# Mutational analysis of a nanobody designed against a pilus assembly protein

The target was a pilus assembly protein N-terminal domain-containing protein from Rhodobacterales.

Target sequence: MRYIAHIGLSLCLSLPVGADQVQDNLMIPIIESEGSLVQLEHAASTVFVADPNIASLQVVSNKTVFVLAHMVGKTTLYALDENDDIILQKEIVVHKSLQHLQQQLREQSGS

Starting nanobody (VHH): QVQLQESGGGLVQAGGSLRLSCAASGTTLSSYTNGWYRQAPGKEREFVAAILGRKVIVYADSVKGRFTISRDNAKNTVYLQMNSLKPEDTAVYYCAVVILDPPTLEYPPYWGQGTQVTVSS

Folding the sequences together gives this model.
Amino acid sequence: MRYIAHIGLSLCLSLPVGADQVQDNLMIPIIESEGSLVQLEHAASTVFVADPNIASLQVVSNKTVFVLAHMVGKTTLYALDENDDIILQKEIVVHKSLQHLQQQLREQSGS
Amino acid sequence: QVQLQESGGGLVQAGGSLRLSCAASGTTLSSYTNGWYRQAPGKEREFVAAILGRKVIVYADSVKGRFTISRDNAKNTVYLQMNSLKPEDTAVYYCAVVILDPPTLEYPPYWGQGTQVTVSS
């Protein structure tokens, strides 16, 4: 039996309004060829980006990594502490700038 | 000096299985992230699977459910069990170890020489 009354929804209603802000923190948007500093709340012993064609890392300190975006696409950044517990897992989203997209659209239509 | 030696590649028919091995020297695999990447002709190298630390395993979507990564710490060797192989899995498979010691700027900094996997239809 399916409970739409999966009133786990009512349990979810107890979530603070900051749940949207937490979801926004699940992603790191970066414009192609740019970078982002990612601050960790805890010291990391392991950092990893799955697809090096999309983004690469430079370790600045045990709490700060620089993520350089190479190519449009999505990949995942992981950070683990010394106990191998995940302390950060965020999606890196590399995209083109709005101005660049607008220029490409004008070139297509300005024939 | 870090050295990674892949083995276990070969020719296999679609639906078949292969087990790749990567023996490491000059580093202890259990101390670092290690994994597998592959490169098909004319394409960029792509992520396949990795072990992050001791317990976190991640897979590319294209291989989930068919491939299994594992590590034998006593042999300092990481494995890729590849089942239900498809022609699209044809590639050179590379072992990688991620050691992010300052001031290294490369990522991943260490690769094996690769082993060819060819899946015939």
């Amino acid at each position: 039996m399916r409970y739409i009354a999966h009133i786990g929804l009512s349990l979810c209603l107890s979530l603070p309004v900051g749940a949207d802000q937490v979801q926004d923190n699940l992603m790191i948007p970066i414009i192609e060829s740019e970078g982002s500093l990612v601050q960790l709340e805890h010291a990391a012993s392991t950092v990893f980006v799955a697809d090096p064609n999309i983004a690469s890392l430079q370790v600045v300190s045990n709490k700060t990594v620089f993520v350089l975006a190479h190519m449009v696409g999505k990949t995942t950044l992981y950070a683990l502490d010394e106990n191998d517990d995940i302390i950060l897992q965020k999606e890196i989203v590399v995209h083109k700038s709005l101005q660049h997209l607008q220029q490409q659209l004008r070139e297509q239509s300005g024939s | 000096q870090v050295q990674l030696q892949e083995s276990g590649g070969g020719l296999v028919q679609a639906g078949g299985s292969l087990r790749l091995s990567c023996a490491a020297s000059g580093t202890t695999l259990s101390s670092y992230t290690n994994g597998w990447y592959r490169q098909a002709p004319g394409k960029e190298r792509e992520f396949v699977a990795a072990i992050l630390g001791r317990k976190v395993i991640v897979y590319a979507d294209s291989v989930k459910g068919r491939f299994t990564i594992s590590r034998d710490n006593a042999k300092n060797t990481v494995y890729l069990q590849m089942n239900s192989l498809k022609p699209e899995d044809t590639a050179v498979y590379y072992c990688a170890v991620v050691i992010l010691d300052p001031p290294t700027l490369e990522y991943p900094p260490y690769w094996g020489q690769g082993t060819q996997v060819t899946v015939s239809s």

The site consisted of target strand residues around F48, Q58 and Y78, bordered by loops bearing P52 and D84. In the starting design, binder T33, F47, A50, L52 and V98 surrounded target F48. CDR2 also reached target Y78, L80, D84 and I86, while CDR3 extended to target Q58 and V59. The binder's framework Y37 hydrogen-bonded to the backbone of target A50.

All structures were computed rather than measured, so every effect on binding is a prediction. Each round mutated the reference, meaning the best binder so far. Numbering is sequential along each chain and follows no antibody scheme.

## 1. L105G and P109D

With L105G and P109D, the binder's predicted hold on the target loosened. In CDR3, L105 had rested against target Q58, whereas P109 had no lasting contact. The mutant could not be placed reliably, leaving its contacts unknown. Both mutations may have made the loop more flexible. The starting design remained the reference.

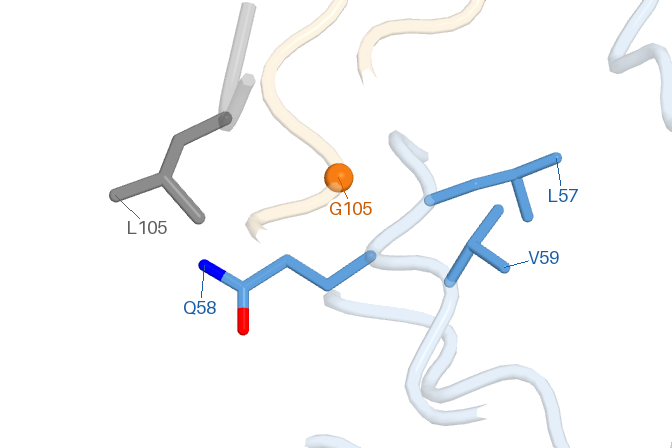
L105G is shown beside target L57, Q58 and V59, with the old side chain gray, the new residue orange and target residues blue. Only one of the repeated predictions is pictured each time, with dashes for its possible hydrogen bonds; the text counts only contacts that most of the models share.

## 2. R54Y and L105W

The R54Y/L105W mutant was expected to bind less avidly than the reference and was discarded. R54 in CDR2 had formed a salt bridge with target D84, which uncharged tyrosine cannot do, and tryptophan added bulk where L105 had met target Q58. No dependable pose emerged to support either explanation.

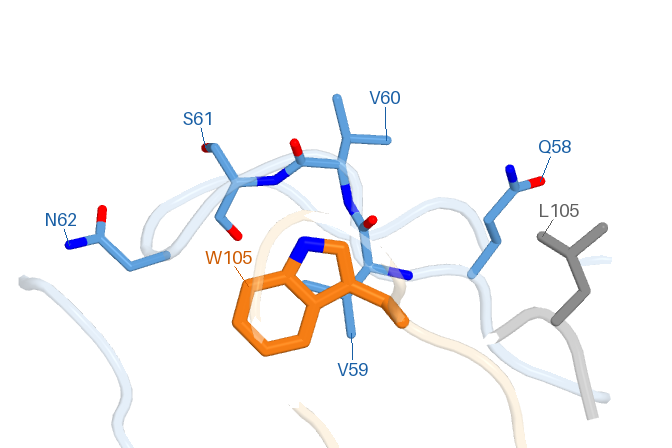
L105W is overlaid on the earlier design's pose, near target Q58, V59 and V60.

## 3. L52F, Y107R and P108Q

In the models, L52F, Y107R and P108Q appeared to compromise binding severely, and they were dropped. L52 had contacted target F48, Y78 and L80, Y107 had hydrogen-bonded to the backbone of target V49, and P108 had lain against target P52. The mutant's placement was uncertain, but exchanging two CDR3 rings for flexible polar side chains plausibly cost nonpolar packing.

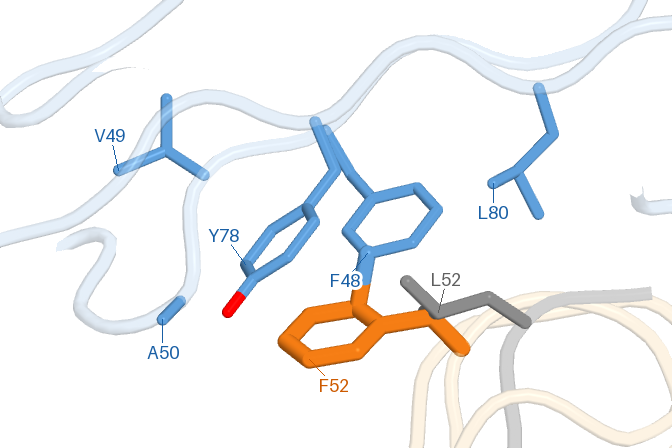
L52F is shown with target F48, Y78 and L80.

## 4. V58I and P103V

Adding V58I and P103V was predicted to make binding much tighter, and this design became the reference. In CDR2, V58 had touched target Y78, and the longer isoleucine also reached target F48, suggesting a better fit against these rings. Binder position 103 made no steady contact before or after.

The pose also shifted. L105 exchanged its packing on target Q58 for a backbone-to-backbone hydrogen bond with target V59, while target Q58 gained a bond from the binder's T104 backbone and packing from its E106. Neither mutation could be credited alone.

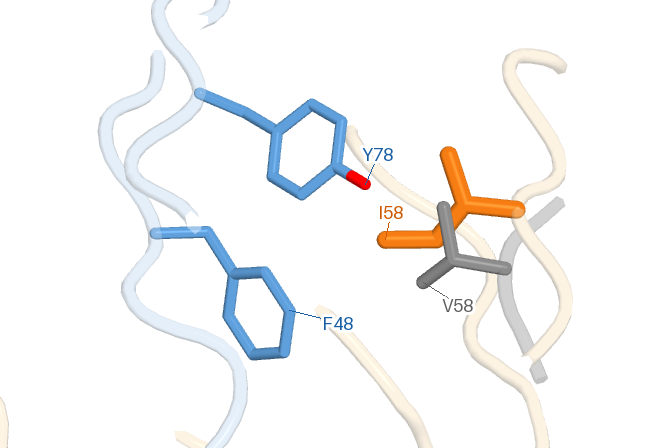
V58I is shown with target F48 and Y78.

## 5. R54N, L105V and E106W

With R54N, L105V and E106W, the modelled hold loosened sharply, and the reference stood. R54 had hydrogen-bonded to target E82 and D84, while L105 and E106 had met target V59 and Q58, respectively. The mutant had no reliable pose. Asparagine may have been too short, or a branched valine beside a bulky tryptophan may have disturbed CDR3.

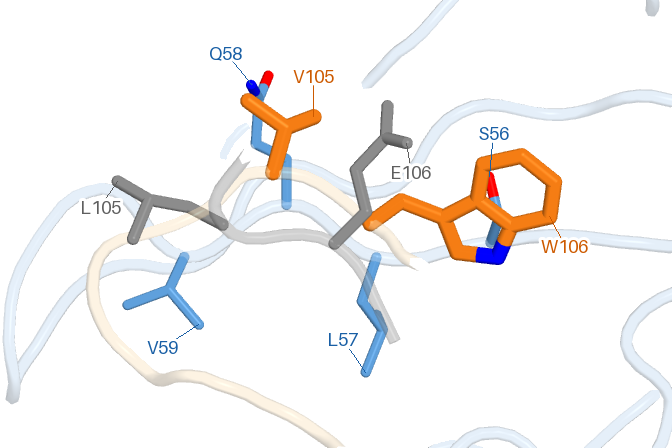
E106W and L105V are overlaid on the earlier design's pose, beside target L57, Q58 and V59.

## 6. R54K and L105H

The R54K/L105H mutant was expected to bind much as the reference did and was not retained. K54 lost the bond to the backbone of target E82 but still engaged target D84. H105 kept the backbone bond to target V59 and added packing there. The surviving bonds used the binder's main chain, which may explain the tolerance.

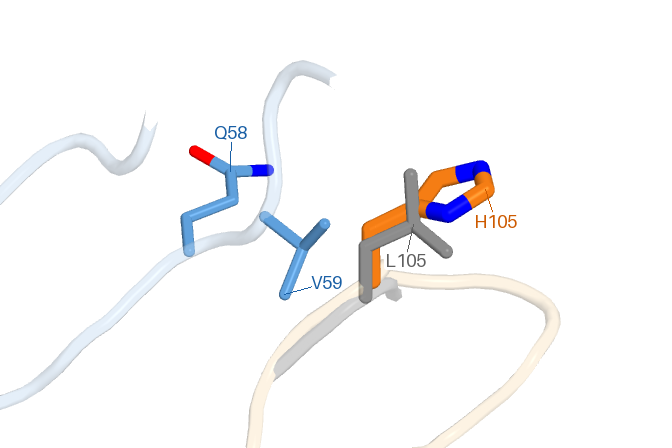
L105H is shown with target Q58 and V59.

## 7. L52A and T104A

In the predictions, L52A and T104A appeared to compromise binding greatly, and both were rejected. L52 had covered target F48, Y78 and L80, and the T104 backbone had bonded to target Q58. Alanine probably left that hydrophobic patch underfilled, although no trustworthy pose was obtained and T104A may also have contributed.

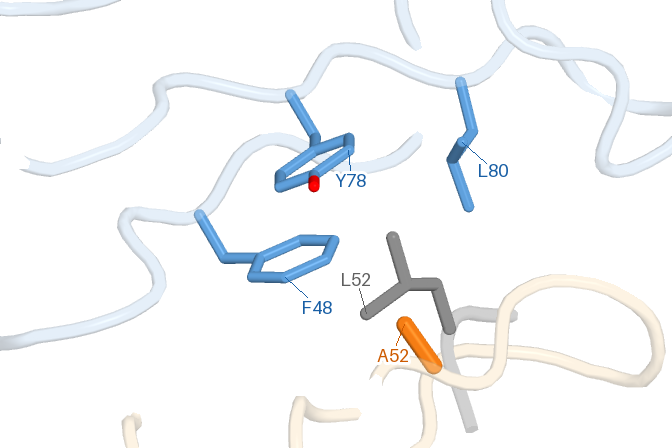
L52A is shown with target F48, Y78 and L80.

## 8. V98F, L105G and E106M

Adding V98F, L105G and E106M was predicted to tighten binding, and all three entered the reference. V98 had touched only target F48, whereas F98 spanned target F48 and P52, both suitable partners for an aromatic ring. G105 preserved the backbone bond to target V59, M106 stayed against target Q58, and L100 regained packing on target V59. L105G, also present in round 1, was thus acceptable in this setting.

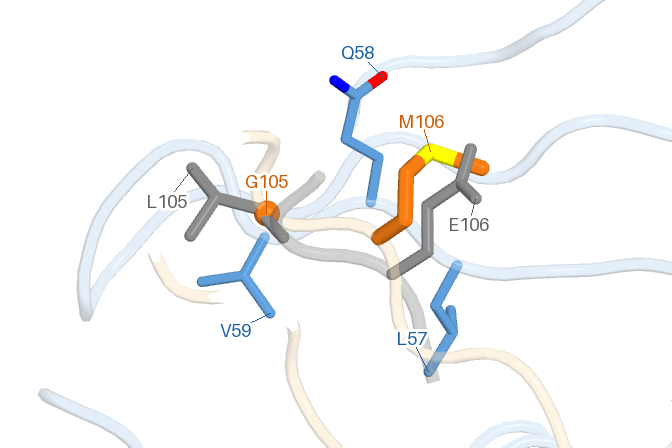
L105G and E106M are shown with target L57, Q58 and V59.

## 9. G53V and L100R

With G53V and L100R, the computed hold loosened markedly, and neither was kept. G53 in CDR2 had only grazed target T46 and D84, while L100 had rested on target V59. The new contacts could not be established. Valine may have crowded CDR2, and arginine replaced a hydrophobic partner with a charged one.

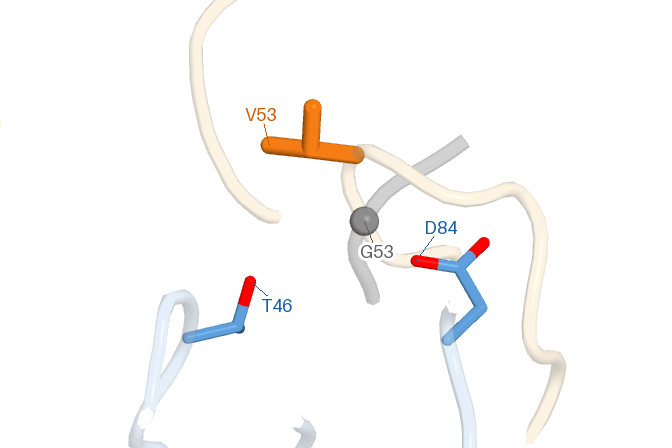
G53V is overlaid on the earlier design's pose, near target T46 and D84.

## 10. G53A, L100E and G105K

The G53A/L100E/G105K mutant was expected to bind less avidly than the reference and was set aside. A53 gained packing on target T46, and K105 on target V59, but E100 made no stable contact. The backbones of R54 and K55 lost their bonds to target D84, and Y107 left target V47. These losses apparently outweighed the added packing.

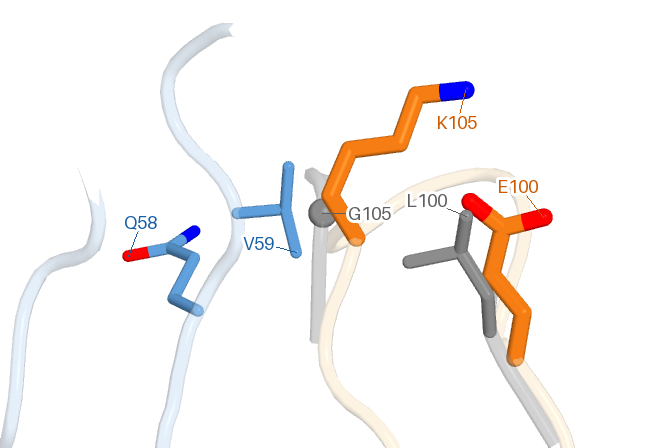
G105K and L100E are shown with target Q58 and V59.

## 11. I58V and F98V

In the models, the reversions I58V and F98V appeared to compromise binding, so I58 and F98 stayed. V58 still touched target Y78, and V98 kept target F48 but no longer reached target P52. The larger side chain evidently mattered at one or both positions.

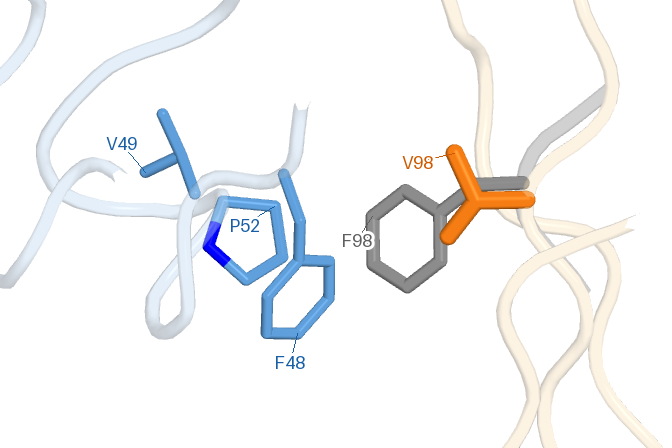
F98V is shown with target F48, V49 and P52.

## 12. F98Y and G105L

Adding F98Y and G105L was predicted to make little difference to binding, and the reference was unchanged. Y98 retained packing on target F48 but not on target P52, so that contact alone may not explain round 11. L105 made the same backbone bond to target V59 as glycine had.

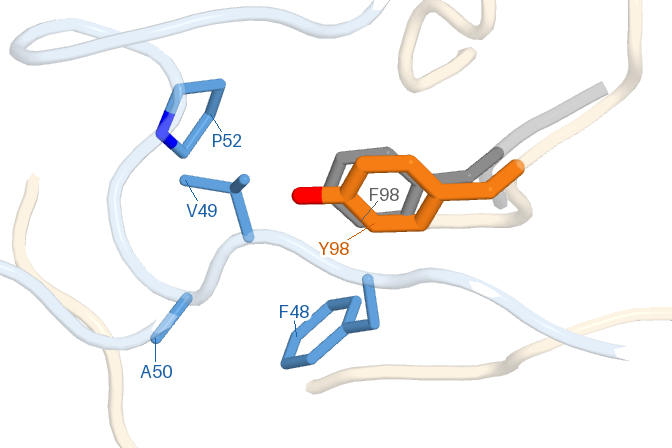
F98Y is shown with target F48, V49, A50 and P52.

## 13. T33S and L52A

With T33S and L52A, the predicted hold loosened, and the pair was discarded. Both smaller residues still touched target F48, but A52 lost target Y78 and L80, and binder F47 disengaged from target F48. As in round 7, the result was consistent with a need for hydrophobic bulk at binder position 52, although L52A was never tested alone.

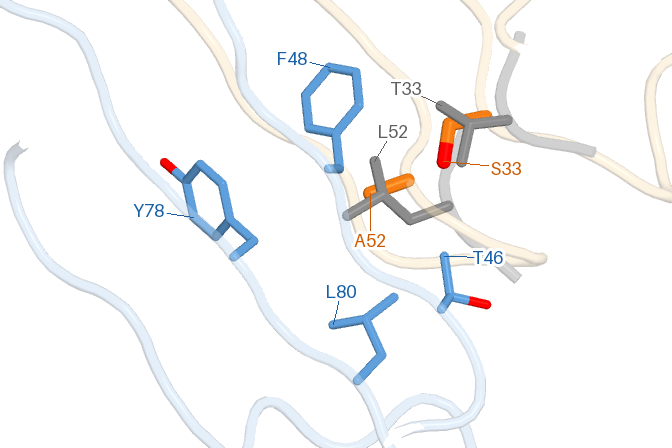
L52A and T33S are shown with target T46, F48, Y78 and L80.

## 14. V56T and M106E

The V56T/M106E mutant was expected to bind about as avidly as the reference and was not adopted. In CDR2, T56 kept valine's contact with target L80, reached target I86 and added hydrogen bonds to target D84. E106 only brushed target Q58, where methionine had packed, and L100 lost target V59. Gains in CDR2 may have offset losses in CDR3.

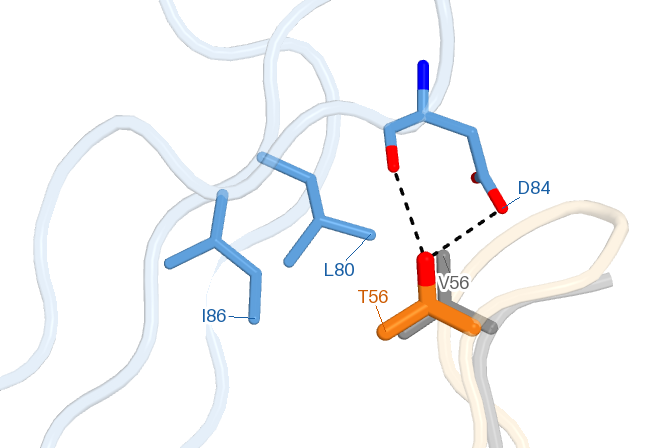
V56T is shown with target L80, D84 and I86.

## 15. Y32N and T33N

In the predictions, Y32N and T33N appeared to boost binding, and both CDR1 mutations joined the reference. N33 kept threonine's packing on target F48 and added hydrogen bonds to target T46 and the backbone of target V47. Binder Y107 also gained a bond to target T46. An amide can both donate and accept hydrogen bonds, which probably suited this strand. Binder position 32 had no steady contact in either form, though an indirect effect remained possible.

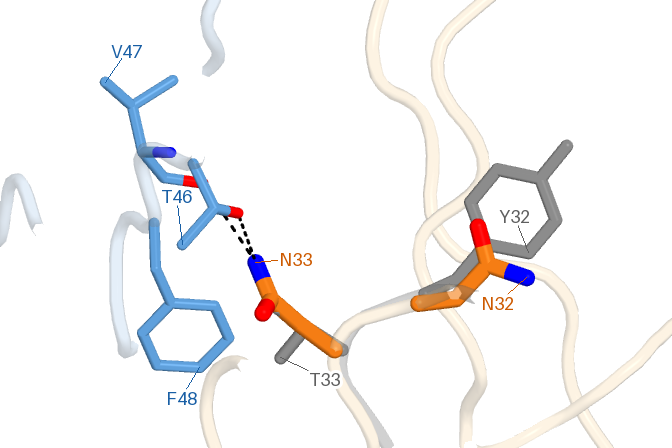
T33N and Y32N are shown with target T46, V47 and F48.

## 16. K55R, V103P and M106K

Adding K55R, V103P and M106K was predicted to leave binding about the same, and none was carried forward. In CDR2, R55 kept the backbone bond to target D84, added a salt bridge to it and bonded to the backbone of target N83. P103, like valine, had no lasting contact, and K106 took methionine's place against target Q58. The new polar contacts may have barely repaid the cost of displacing water.

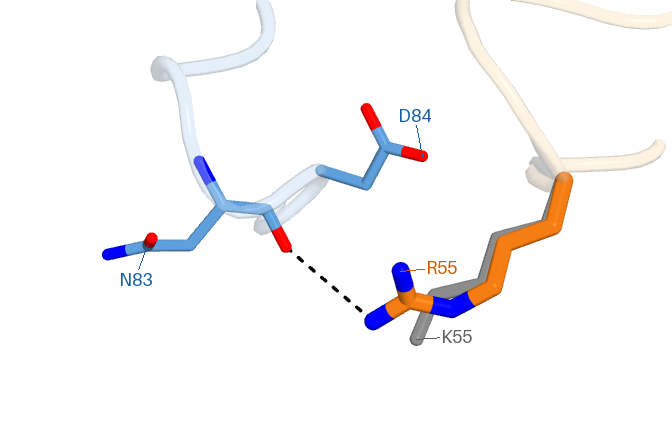
K55R is shown with target N83 and D84.

## 17. L52F and V56R

With L52F and V56R, the modelled hold was essentially unchanged, and the reference stood. F52 extended leucine's packing on target F48 and Y78 to target T46 and L80. R56 stayed against target L80 and I86 and added bonds to target D84, while framework R45 gained one to target N53.

Possibly balancing these gains, N33 lost its bond to target T46, F47 its packing on target F48, and R54 its salt bridge with target D84. The tolerance of L52F here hinted that the CDR3 mutations had driven the result of round 3.

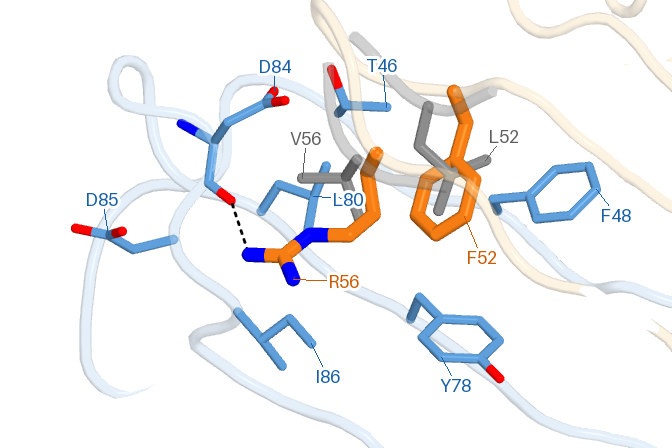
L52F and V56R are shown with target T46, F48, Y78, L80, D84 and I86.

## 18. I58V, L100R and G105P

The I58V/L100R/G105P mutant was expected to bind far less avidly than the reference and was rejected. Proline has no backbone NH to donate, which probably explains why P105 lost the bond to target V59 and merely lay against target Q58. R100 left target V59 for target S45, T46 and a salt bridge with D84, while V58 stayed on target Y78. Bonds from binder N33, K55 and T104 to target V47, D84 and Q58, respectively, also disappeared.

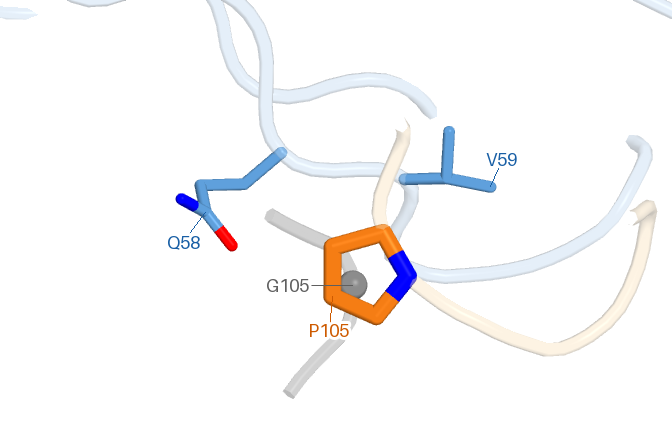
G105P is shown with target Q58 and V59.

## 19. T104D, G105V and Y107F

Adding T104D, G105V and Y107F was predicted to make binding much weaker, and the reference was retained. D104 and V105 lost the backbone bonds to target Q58 and V59. F107 lacked the hydroxyl for bonding to target T46 and also lost tyrosine's packing on target V47, L57 and V59. L100 moved from target V59 to T46, and framework W111 left target P52. This stretch of CDR3 seemed to have peeled away, with no single mutation identifiable as the cause.

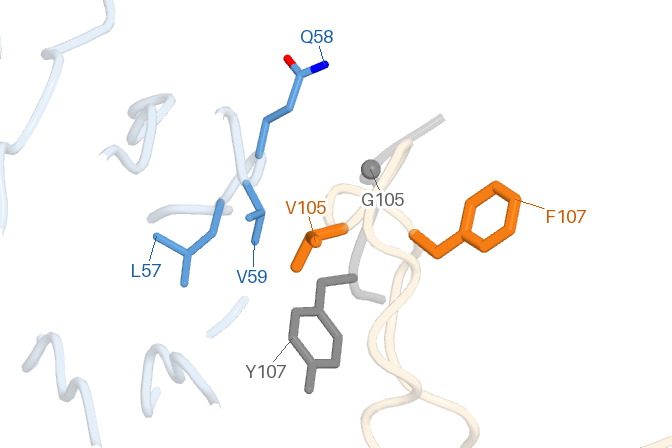
Y107F and G105V are shown with target L57, Q58 and V59, with the old binder overlaid on the new pose.

## Final design

The best design arose in round 15 and carried Y32N, T33N, V58I, V98F, P103V, L105G and E106M. It was predicted to bind far better than the starting nanobody, and its interface was modelled with confidence.

Final sequence: QVQLQESGGGLVQAGGSLRLSCAASGTTLSSNNNGWYRQAPGKEREFVAAILGRKVIIYADSVKGRFTISRDNAKNTVYLQMNSLKPEDTAVYYCAVFILDPVTGMYPPYWGQGTQVTVSS

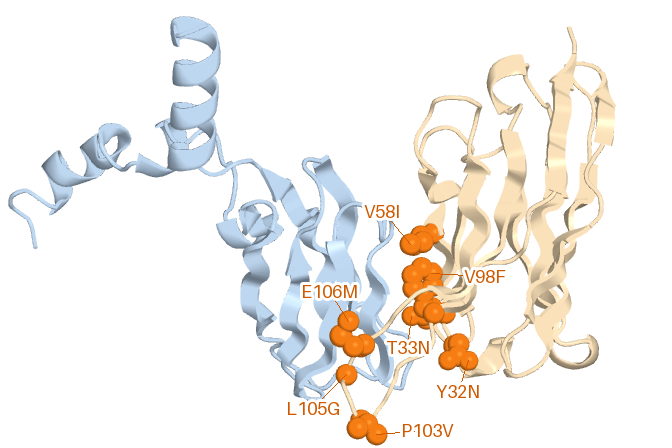
The whole final complex is shown with the target pale blue, the binder pale orange and the side chains that differ from the start as orange spheres.

## What the predictions favored

Because mutations were always combined, preferences at single positions are inferences. The predictions favored hydrophobic cover for target F48, P52, Y78 and L80: leucine or phenylalanine at binder position 52, isoleucine at 58 and an aromatic ring at 98, supported by binder Y37, F47, A50, P109 and W111. Beside this patch, they favored asparagine at binder position 33, bonded to target T46 and V47.

Along target Q58 and V59, the favored designs made backbone hydrogen bonds from binder positions 104 and 105, with glycine, leucine or histidine acceptable at 105. Hydrophobic L100 and the ring and hydroxyl of Y107 flanked this binder segment. At target D84, they kept backbone bonds from basic binder residues 54 and 55, next to G53. Binder position 56 accepted valine, threonine or arginine, but designs with extra polar contacts in this region showed no net predicted gain.

The predictions disfavored designs with alanine at binder position 52, a side chain at 53, an uncharged residue at 54, a charge at 100, proline, valine or tryptophan at 105, or a replacement for T104 or Y107. Overall, they favored filling the hydrophobic patch while preserving the backbone hydrogen bonds around it.